Scientist: The surface this nanobody covers is mostly helical, with hydrophobic side chains bordered by acidic ones and stretches of loop. It belongs to a carrier domain-containing protein from Kibdelosporangium phytohabitans.

Target: MTETLDKRVVTETVAATARMICAEQPDVPEPNSVADLDSFSMVQIILELENIYHVRLLESLEEFDGAEFSELADIIVESAARNQNMG

Starting nanobody: QVQLQESGGGLVQPGGSLRLSCAASGFIATVFARGWFRQAPGKEREFVAASQILTGATNYADSVKGRFTISTDNAKNTVYLQMNSLNSGDTAVYYCAASKELYGVPDGLEEYKYWGQGTQVTVSS

Folding the sequences together gives this model.
């Protein structure tokens, strides 16, 4: 059975993951948006989100320029929908 | 949206050393490669060295291998270029550059989207 992702829930998961990853690193402040992240944290967050949602997100980062967690959530929702259509 | 600020340039004698710094700020979440280019008067800007933030991989121009070392301080969002055994051929304006290239360590000018204003390095006796 294929599950449809809710953008609001995905956005909350993105934010929580970002806070968790940044909290694990010394002297890294709690992020409120993608714009607050360094690139190391960004990739760690993306890899965790790939595990959670079973999607491939990493290559999307080269063209991603959004500042908000909700914009990152858009990519997740789109990628998950694409996987359902492709198998 | 990405600001790169170089520091550490100056005048040095042949055989001397300098360390350049480049602090990155602004929207850096998708900046995955950082490096250095240089431009001597009347010459084209040329690749010097770069580092891939995710893998730690480095790439050096042949003319600087063994003399220059690129390194990073992720907590300060800063990349360094340690320049040893300097000679007159190293005299140039050194530019920090940043790329969204996720894999590899690019050495082409067109791969780098963000640039600092440059810092002068002069090697003379």
């Amino acid at each position: 059975m294929t599950e449809t992702l809710d953008k609001r829930v995905v956005t909350e998961t993105v934010a929580a993951t970002a806070r968790m990853i940044c909290a694990e690193q010394p002297d890294v402040p709690e992020p409120n948006s993608v714009a607050d992240l360094d690139s190391f944290s960004m990739v760690q967050i993306i890899l965790e989100l790939e595990n959670i949602y079973h999607v491939r997100l990493l290559e999307s980062l080269e063209e991603f320029d959004g500042a908000e967690f909700s914009e990152l959530a858009d990519i997740i929702v789109e990628s998950a929908a694409r996987n359902q259509n492709m198998g | 949206q990405v600001q790169l600020q170089e520091s550490g340039g100056g005048l040095v004698q042949p055989g001397g050393s300098l360390r350049l710094s480049c602090a990155a700020s602004g929207f850096i979440a998708t900046v995955f490669a950082r490096g250095w280019f240089r431009q001597a008067p009347g010459k084209e800007r040329e690749f010097v060295a770069a580092s891939q933030i995710l893998t730690g991989a480095t790439n050096y121009a042949d003319s600087v291998k063994g003399r220059f070392t690129i390194s990073t301080d992720n907590a300060k969002n800063t990349v360094y270029l340690q320049m040893n055994s300097l000679n007159s051929g190293d005299t140039a304006v050194y530019y920090c550059a940043a790329s969204k290239e996720l894999y590899g360590v690019p050495d082409g000018l067109e791969e780098y989207k963000y640039w600092g204003q440059g810092t002068q390095v002069t090697v003379s006796s």

Numbering is sequential along each chain, with no antibody scheme. How do they meet?

Colleague: The binder's CDR1 loop lies mainly over target V34 to V43, CDR2 touches V43, and CDR3 covers target L58 to F64. Every structure, gain, loss and tie here is computed, not measured.

Scientist: Each step is compared with the parent sequence, the best design so far. Would you expect I28H+F32H+L54V to destabilise the complex?

Colleague: Yes, it is likely much less stable. In the parent sequence, binder I28 touches target D38, binder F32 lies against target S39, V43 and L61, and binder L54 also meets V43. The variant cannot be placed reliably, so lost hydrophobic packing is only an inference.

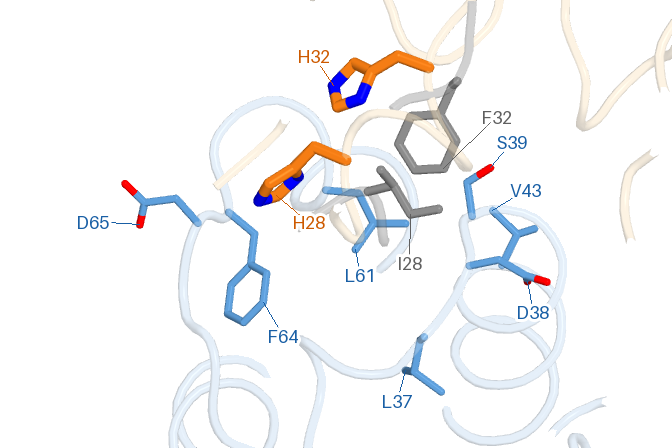
I28H and F32H are overlaid on the parent pose near target D38, S39, V43 and L61, with old side chains gray, new ones orange and target residues blue. Only one of the repeated predictions is pictured each time, with dashes for its possible hydrogen bonds; the text counts only contacts that most of the models share.

Scientist: Does F27Y+T30V+L102I weaken or strengthen the predicted grip?

Colleague: Neither, it is essentially unchanged, and the parent sequence stays. Binder Y27 keeps the contacts with target V34 and A35, meets D65 and hydrogen-bonds to the G66 backbone. Binder V30 only grazes the target, as threonine does, and binder I102 preserves leucine's contacts with target L58 and E62.

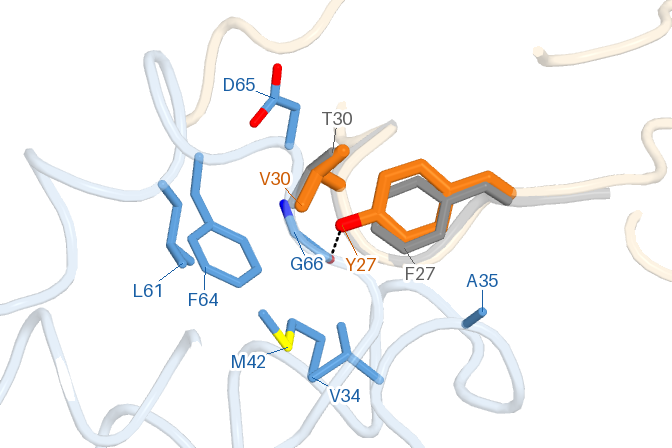
F27Y and T30V appear with target V34, A35, M42, D65 and G66.

Scientist: True or false: F32T+K100F+L102Y would outperform the parent sequence.

Colleague: False, it is predicted to underperform. The mutations remove the binder's F32 ring and the K100 amine that bonds to the target's F64 backbone, and enlarge binder L102 beside target L58. Without a dependable structure, I cannot separate their effects.

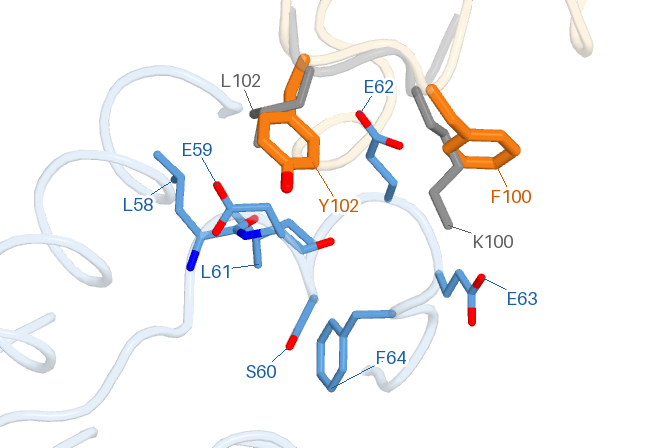
L102Y and K100F are overlaid on the parent pose near target L58, E62 and F64.

Scientist: Does F32L alone make this a weaker binder in the predictions?

Colleague: Yes, predicted binding is weaker, and the placement becomes uncertain. Leucine is still hydrophobic, so spanning target S39, V43 and L61 probably takes the size and flat shape of phenylalanine.

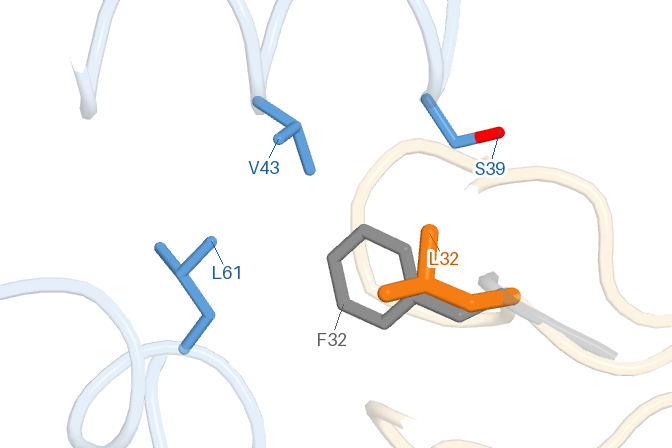
F32L is overlaid on the parent pose beside target S39, V43 and L61.

Scientist: Verdict on F27W+F32P+Y103F?

Colleague: Predicted to be detrimental. The binder gets a larger ring where it meets target V34 and A35, and loses a hydroxyl near target E59. Proline removes the binder's F32 ring and could distort CDR1, although no trustworthy pose emerges to check this.

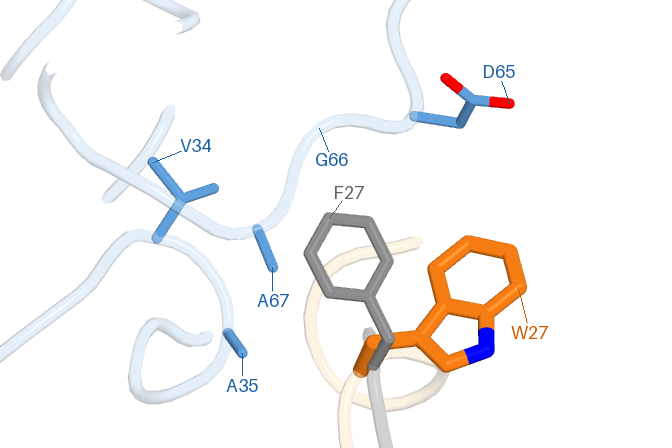
F27W is overlaid on the parent pose near target V34, A35 and G66.

Scientist: Would you expect A29K+T30L+E101M to destabilise the complex?

Colleague: Yes, it is likely destabilised. Binder A29 nestles against target L37 and M42, where a long, charged lysine may fit poorly. That could outweigh relieving repulsion between binder E101 and target E62, but T30L may also contribute, and the new contacts are unresolved.

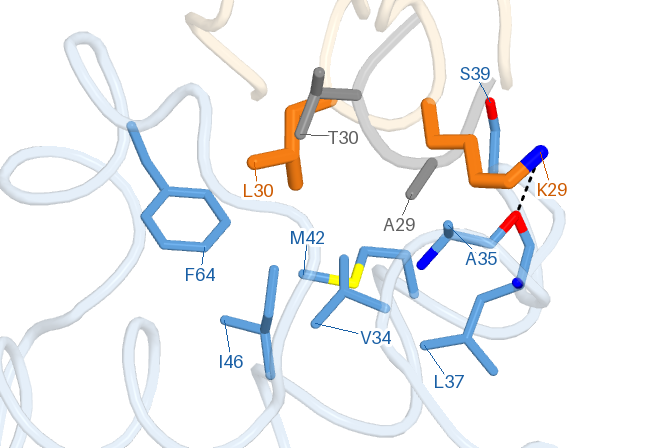
A29K and T30L appear with target L37, M42 and F64.

Scientist: Does K100Q weaken or strengthen the modelled grip?

Colleague: It greatly strengthens the modelled grip, giving a new parent sequence. In CDR3, lysine hydrogen-bonds to the target's F64 backbone. Glutamine bonds to the backbone of target L61, E62 and F64 and rests against E62. Its amide both donates and accepts hydrogen bonds, which plausibly suits backbone exposed at a helix end.

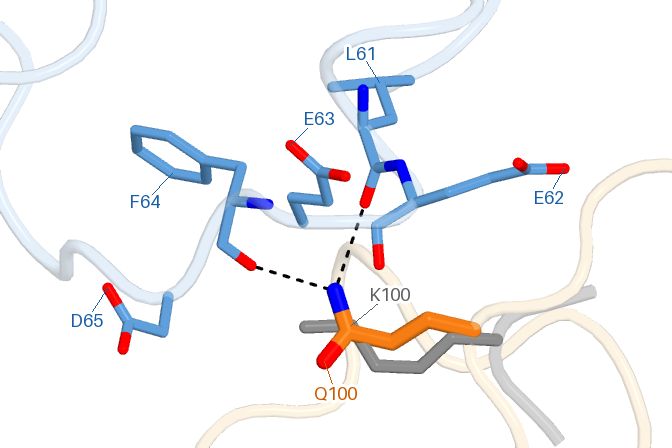
K100Q appears with target L61, E62 and F64.

Scientist: True or false: I28V+V31I+E101K would outperform this parent sequence.

Colleague: True, it is predicted to bind better, and all three mutations carry forward. Binder K101 turns a like-charge pairing with target E62 into a salt bridge. Binder V28 only skims target D38, and binder I31 loses a backbone hydrogen bond to target S39. The charge reversal is a plausible contributor, but it is not isolated.

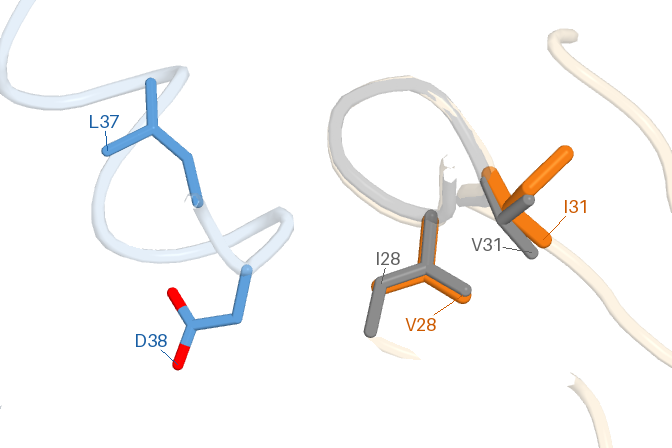
I28V and V31I appear with target L37 and D38.

Scientist: Is I31V+Q100K+Y103F expected to make this a weaker binder?

Colleague: Yes, it is expected to be far weaker. Binder V31 regains its bond to target S39, but binder K100 lacks glutamine's bonds to the target's L61 and E62 backbone, and binder F103 leaves target E59. The binder's K101 salt bridge and L102 packing against target E62 also disappear, suggesting that CDR3 loosens.

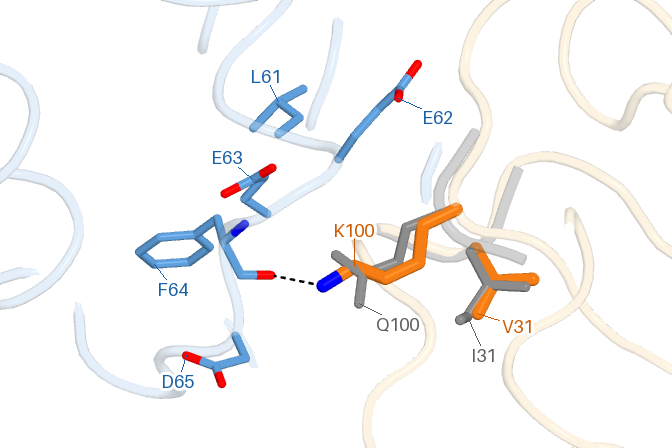
Q100K and I31V appear with target L61, E62 and F64.

Scientist: Verdict on F27Y+F32Y+Y114I?

Colleague: Strongly detrimental, by prediction, with no reliable placement. Binder Y114 has no consistent target contact, though it could support CDR3, and F27Y features in an earlier neutral step. I suspect the hydroxyl of binder Y32 suits target V43 and L61 poorly, but this combination cannot establish that.

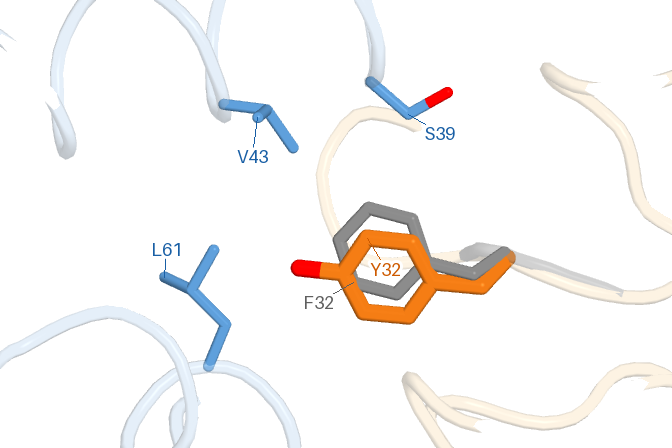
F32Y is overlaid on the parent pose beside target S39, V43 and L61.

Scientist: Would you expect K101G+L102Q+K113G to destabilise the complex?

Colleague: Yes, it is likely destabilised severely. Binder K101 and K113 form salt bridges with target E62 and D65, which glycine cannot do, and L102Q puts a polar group where the binder meets target L58. The new arrangement is uncertain, but the glycines may also make CDR3 too flexible.

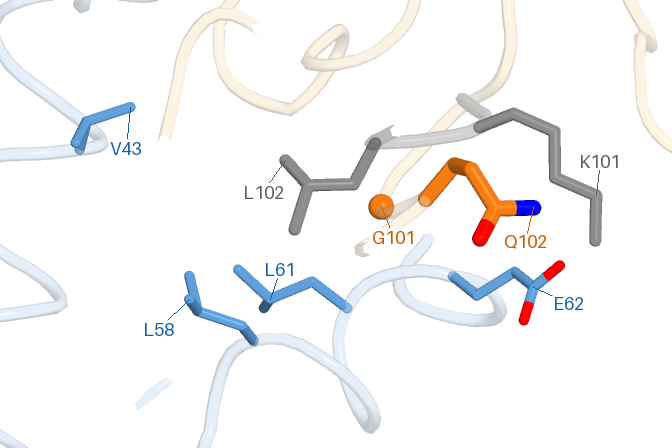
L102Q and K101G appear with target L58, L61 and E62.

Scientist: Does F27W+A29G+K101D weaken or strengthen the computed grip?

Colleague: The computed grip weakens sharply. Binder D101 replaces the salt bridge to target E62 with a like charge. Binder G29 gives up packing against target L37 and M42, and binder T30 loses target L61. New hydrogen bonds from the binder's backbone to target L37 and S39 apparently cannot compensate, nor can binder W27 reaching target G66.

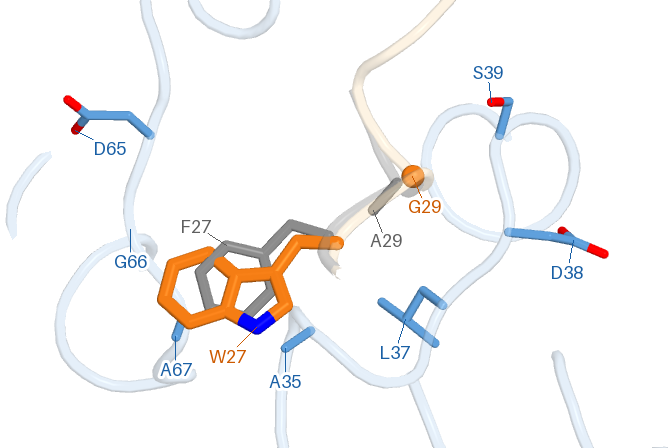
F27W and A29G appear with target A35, L37, G66 and A67.

Scientist: True or false: T30L alone would outperform the parent sequence.

Colleague: False, it is predicted to underperform badly. Binder residue 30 trades target L61 for M42 and F64, while binder L102 picks up L61. These look like reasonable hydrophobic contacts and do not explain the loss.

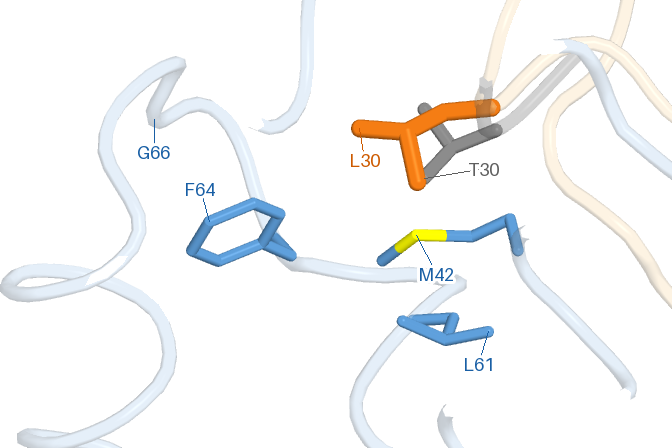
T30L appears with target M42, L61 and F64.

Scientist: Does R34M in the binder weaken predicted binding?

Colleague: No, predicted binding is about the same, and the parent sequence stays. Neither side chain at this CDR1 position touches the target consistently. Binder Y103 loses contact with target E59, apparently at little cost.

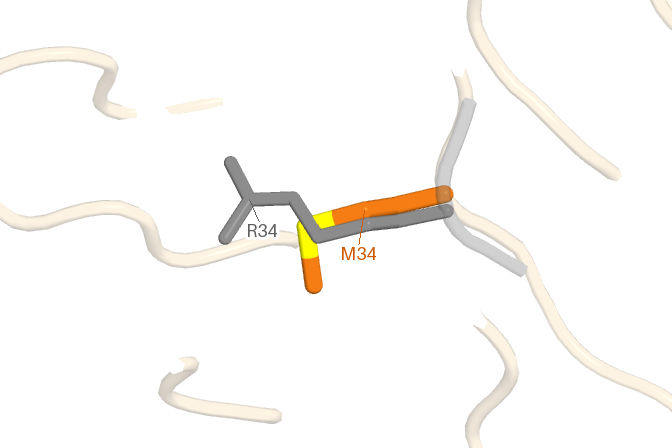
The binder's R34M is shown with no target residue close enough to draw.

Scientist: Verdict on T30L+Q52I+Y103L?

Colleague: Predicted to be beneficial, so this becomes the parent sequence. Where binder Y103 touches only target E59, L103 lies against L58, E59 and E62 and makes a backbone hydrogen bond to E62. Binder L30 again moves to target M42 and F64. In CDR2, I52 makes no lasting contact, but neighbouring I53 now meets target S39. Binder F32 gains target M42, while binder A29 trades it for target V34. The binder's K101 salt bridge goes, as does its L54 contact with target F40.

Since T30L alone is so harmful, its companions presumably offset or accommodate it, though neither is tested separately.

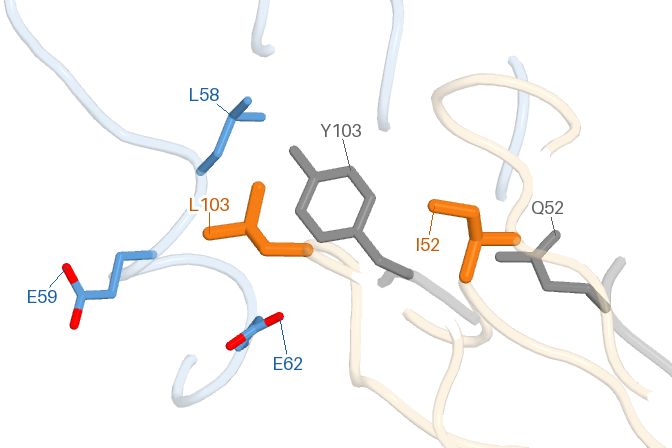
Y103L and Q52I appear with target L58, E59 and E62.

Scientist: Would you expect F32V+Q100N+L103R to destabilise the complex?

Colleague: Yes, it is likely far less stable, and no convincing pose emerges. Valine probably cannot cover the binder's F32 site, asparagine may fall short of the target backbone that glutamine reaches, and arginine may disrupt packing against target L58 despite the nearby acids.

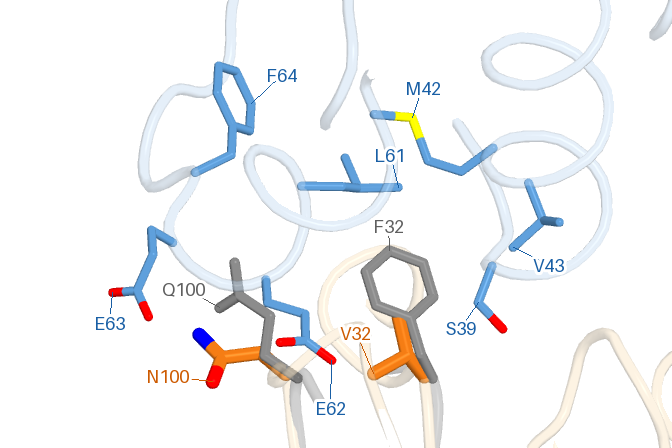
F32V and Q100N are overlaid on the parent pose near target M42, V43, L61, E62 and F64.

Scientist: Does Q100K alone weaken or strengthen the predicted grip?

Colleague: It weakens the predicted grip. Binder K100 gains a salt bridge with target D65 and still bonds to the E62 and F64 backbone, but not to L61. Although binder L30 gains target D65, binder F32, L54 and L103 lose target S39, L47 and L58, respectively. Glutamine's fit seems to matter more here than complementary charge.

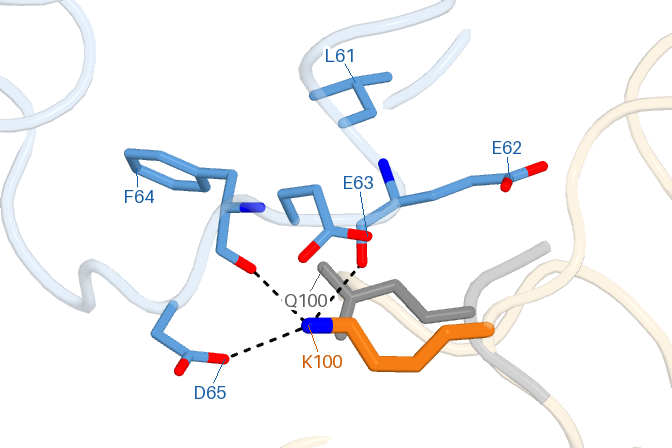
Q100K appears with target L61, E62, F64 and D65.

Scientist: Which design is best overall?

Colleague: The one carrying I28V+T30L+V31I+Q52I+K100Q+E101K+Y103L. It is predicted to bind far better than the starting nanobody, with a confidently modelled interface.

Final sequence: QVQLQESGGGLVQPGGSLRLSCAASGFVALIFARGWFRQAPGKEREFVAASIILTGATNYADSVKGRFTISTDNAKNTVYLQMNSLNSGDTAVYYCAASQKLLGVPDGLEEYKYWGQGTQVTVSS

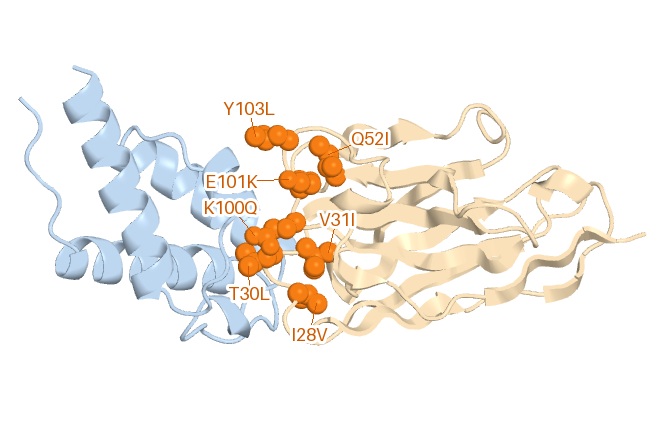
The final complex shows the target in pale blue and the binder in pale orange, with side chains that differ from the start as orange spheres.

Scientist: What does this target want from a binder?

Colleague: The predictions most clearly favour glutamine at binder position 100, bonding to the target's L61, E62 and F64 backbone, and phenylalanine at binder position 32, covering target S39, M42, V43 and L61. Single mutations support both.

More tentatively, they favour an aromatic ring at binder 27 over target V34 and A35, alanine at binder 29 against target L37, and branched hydrophobic side chains at binder 102 and 103 along target L58 to E62. Binder I53 and L54 extend the packing to target F40 and L47.

They argue against replacing binder F32 or Q100, or introducing T30L without its companions. An acid at binder 101, beside target E62, also looks unfavourable, although a salt bridge there is not essential.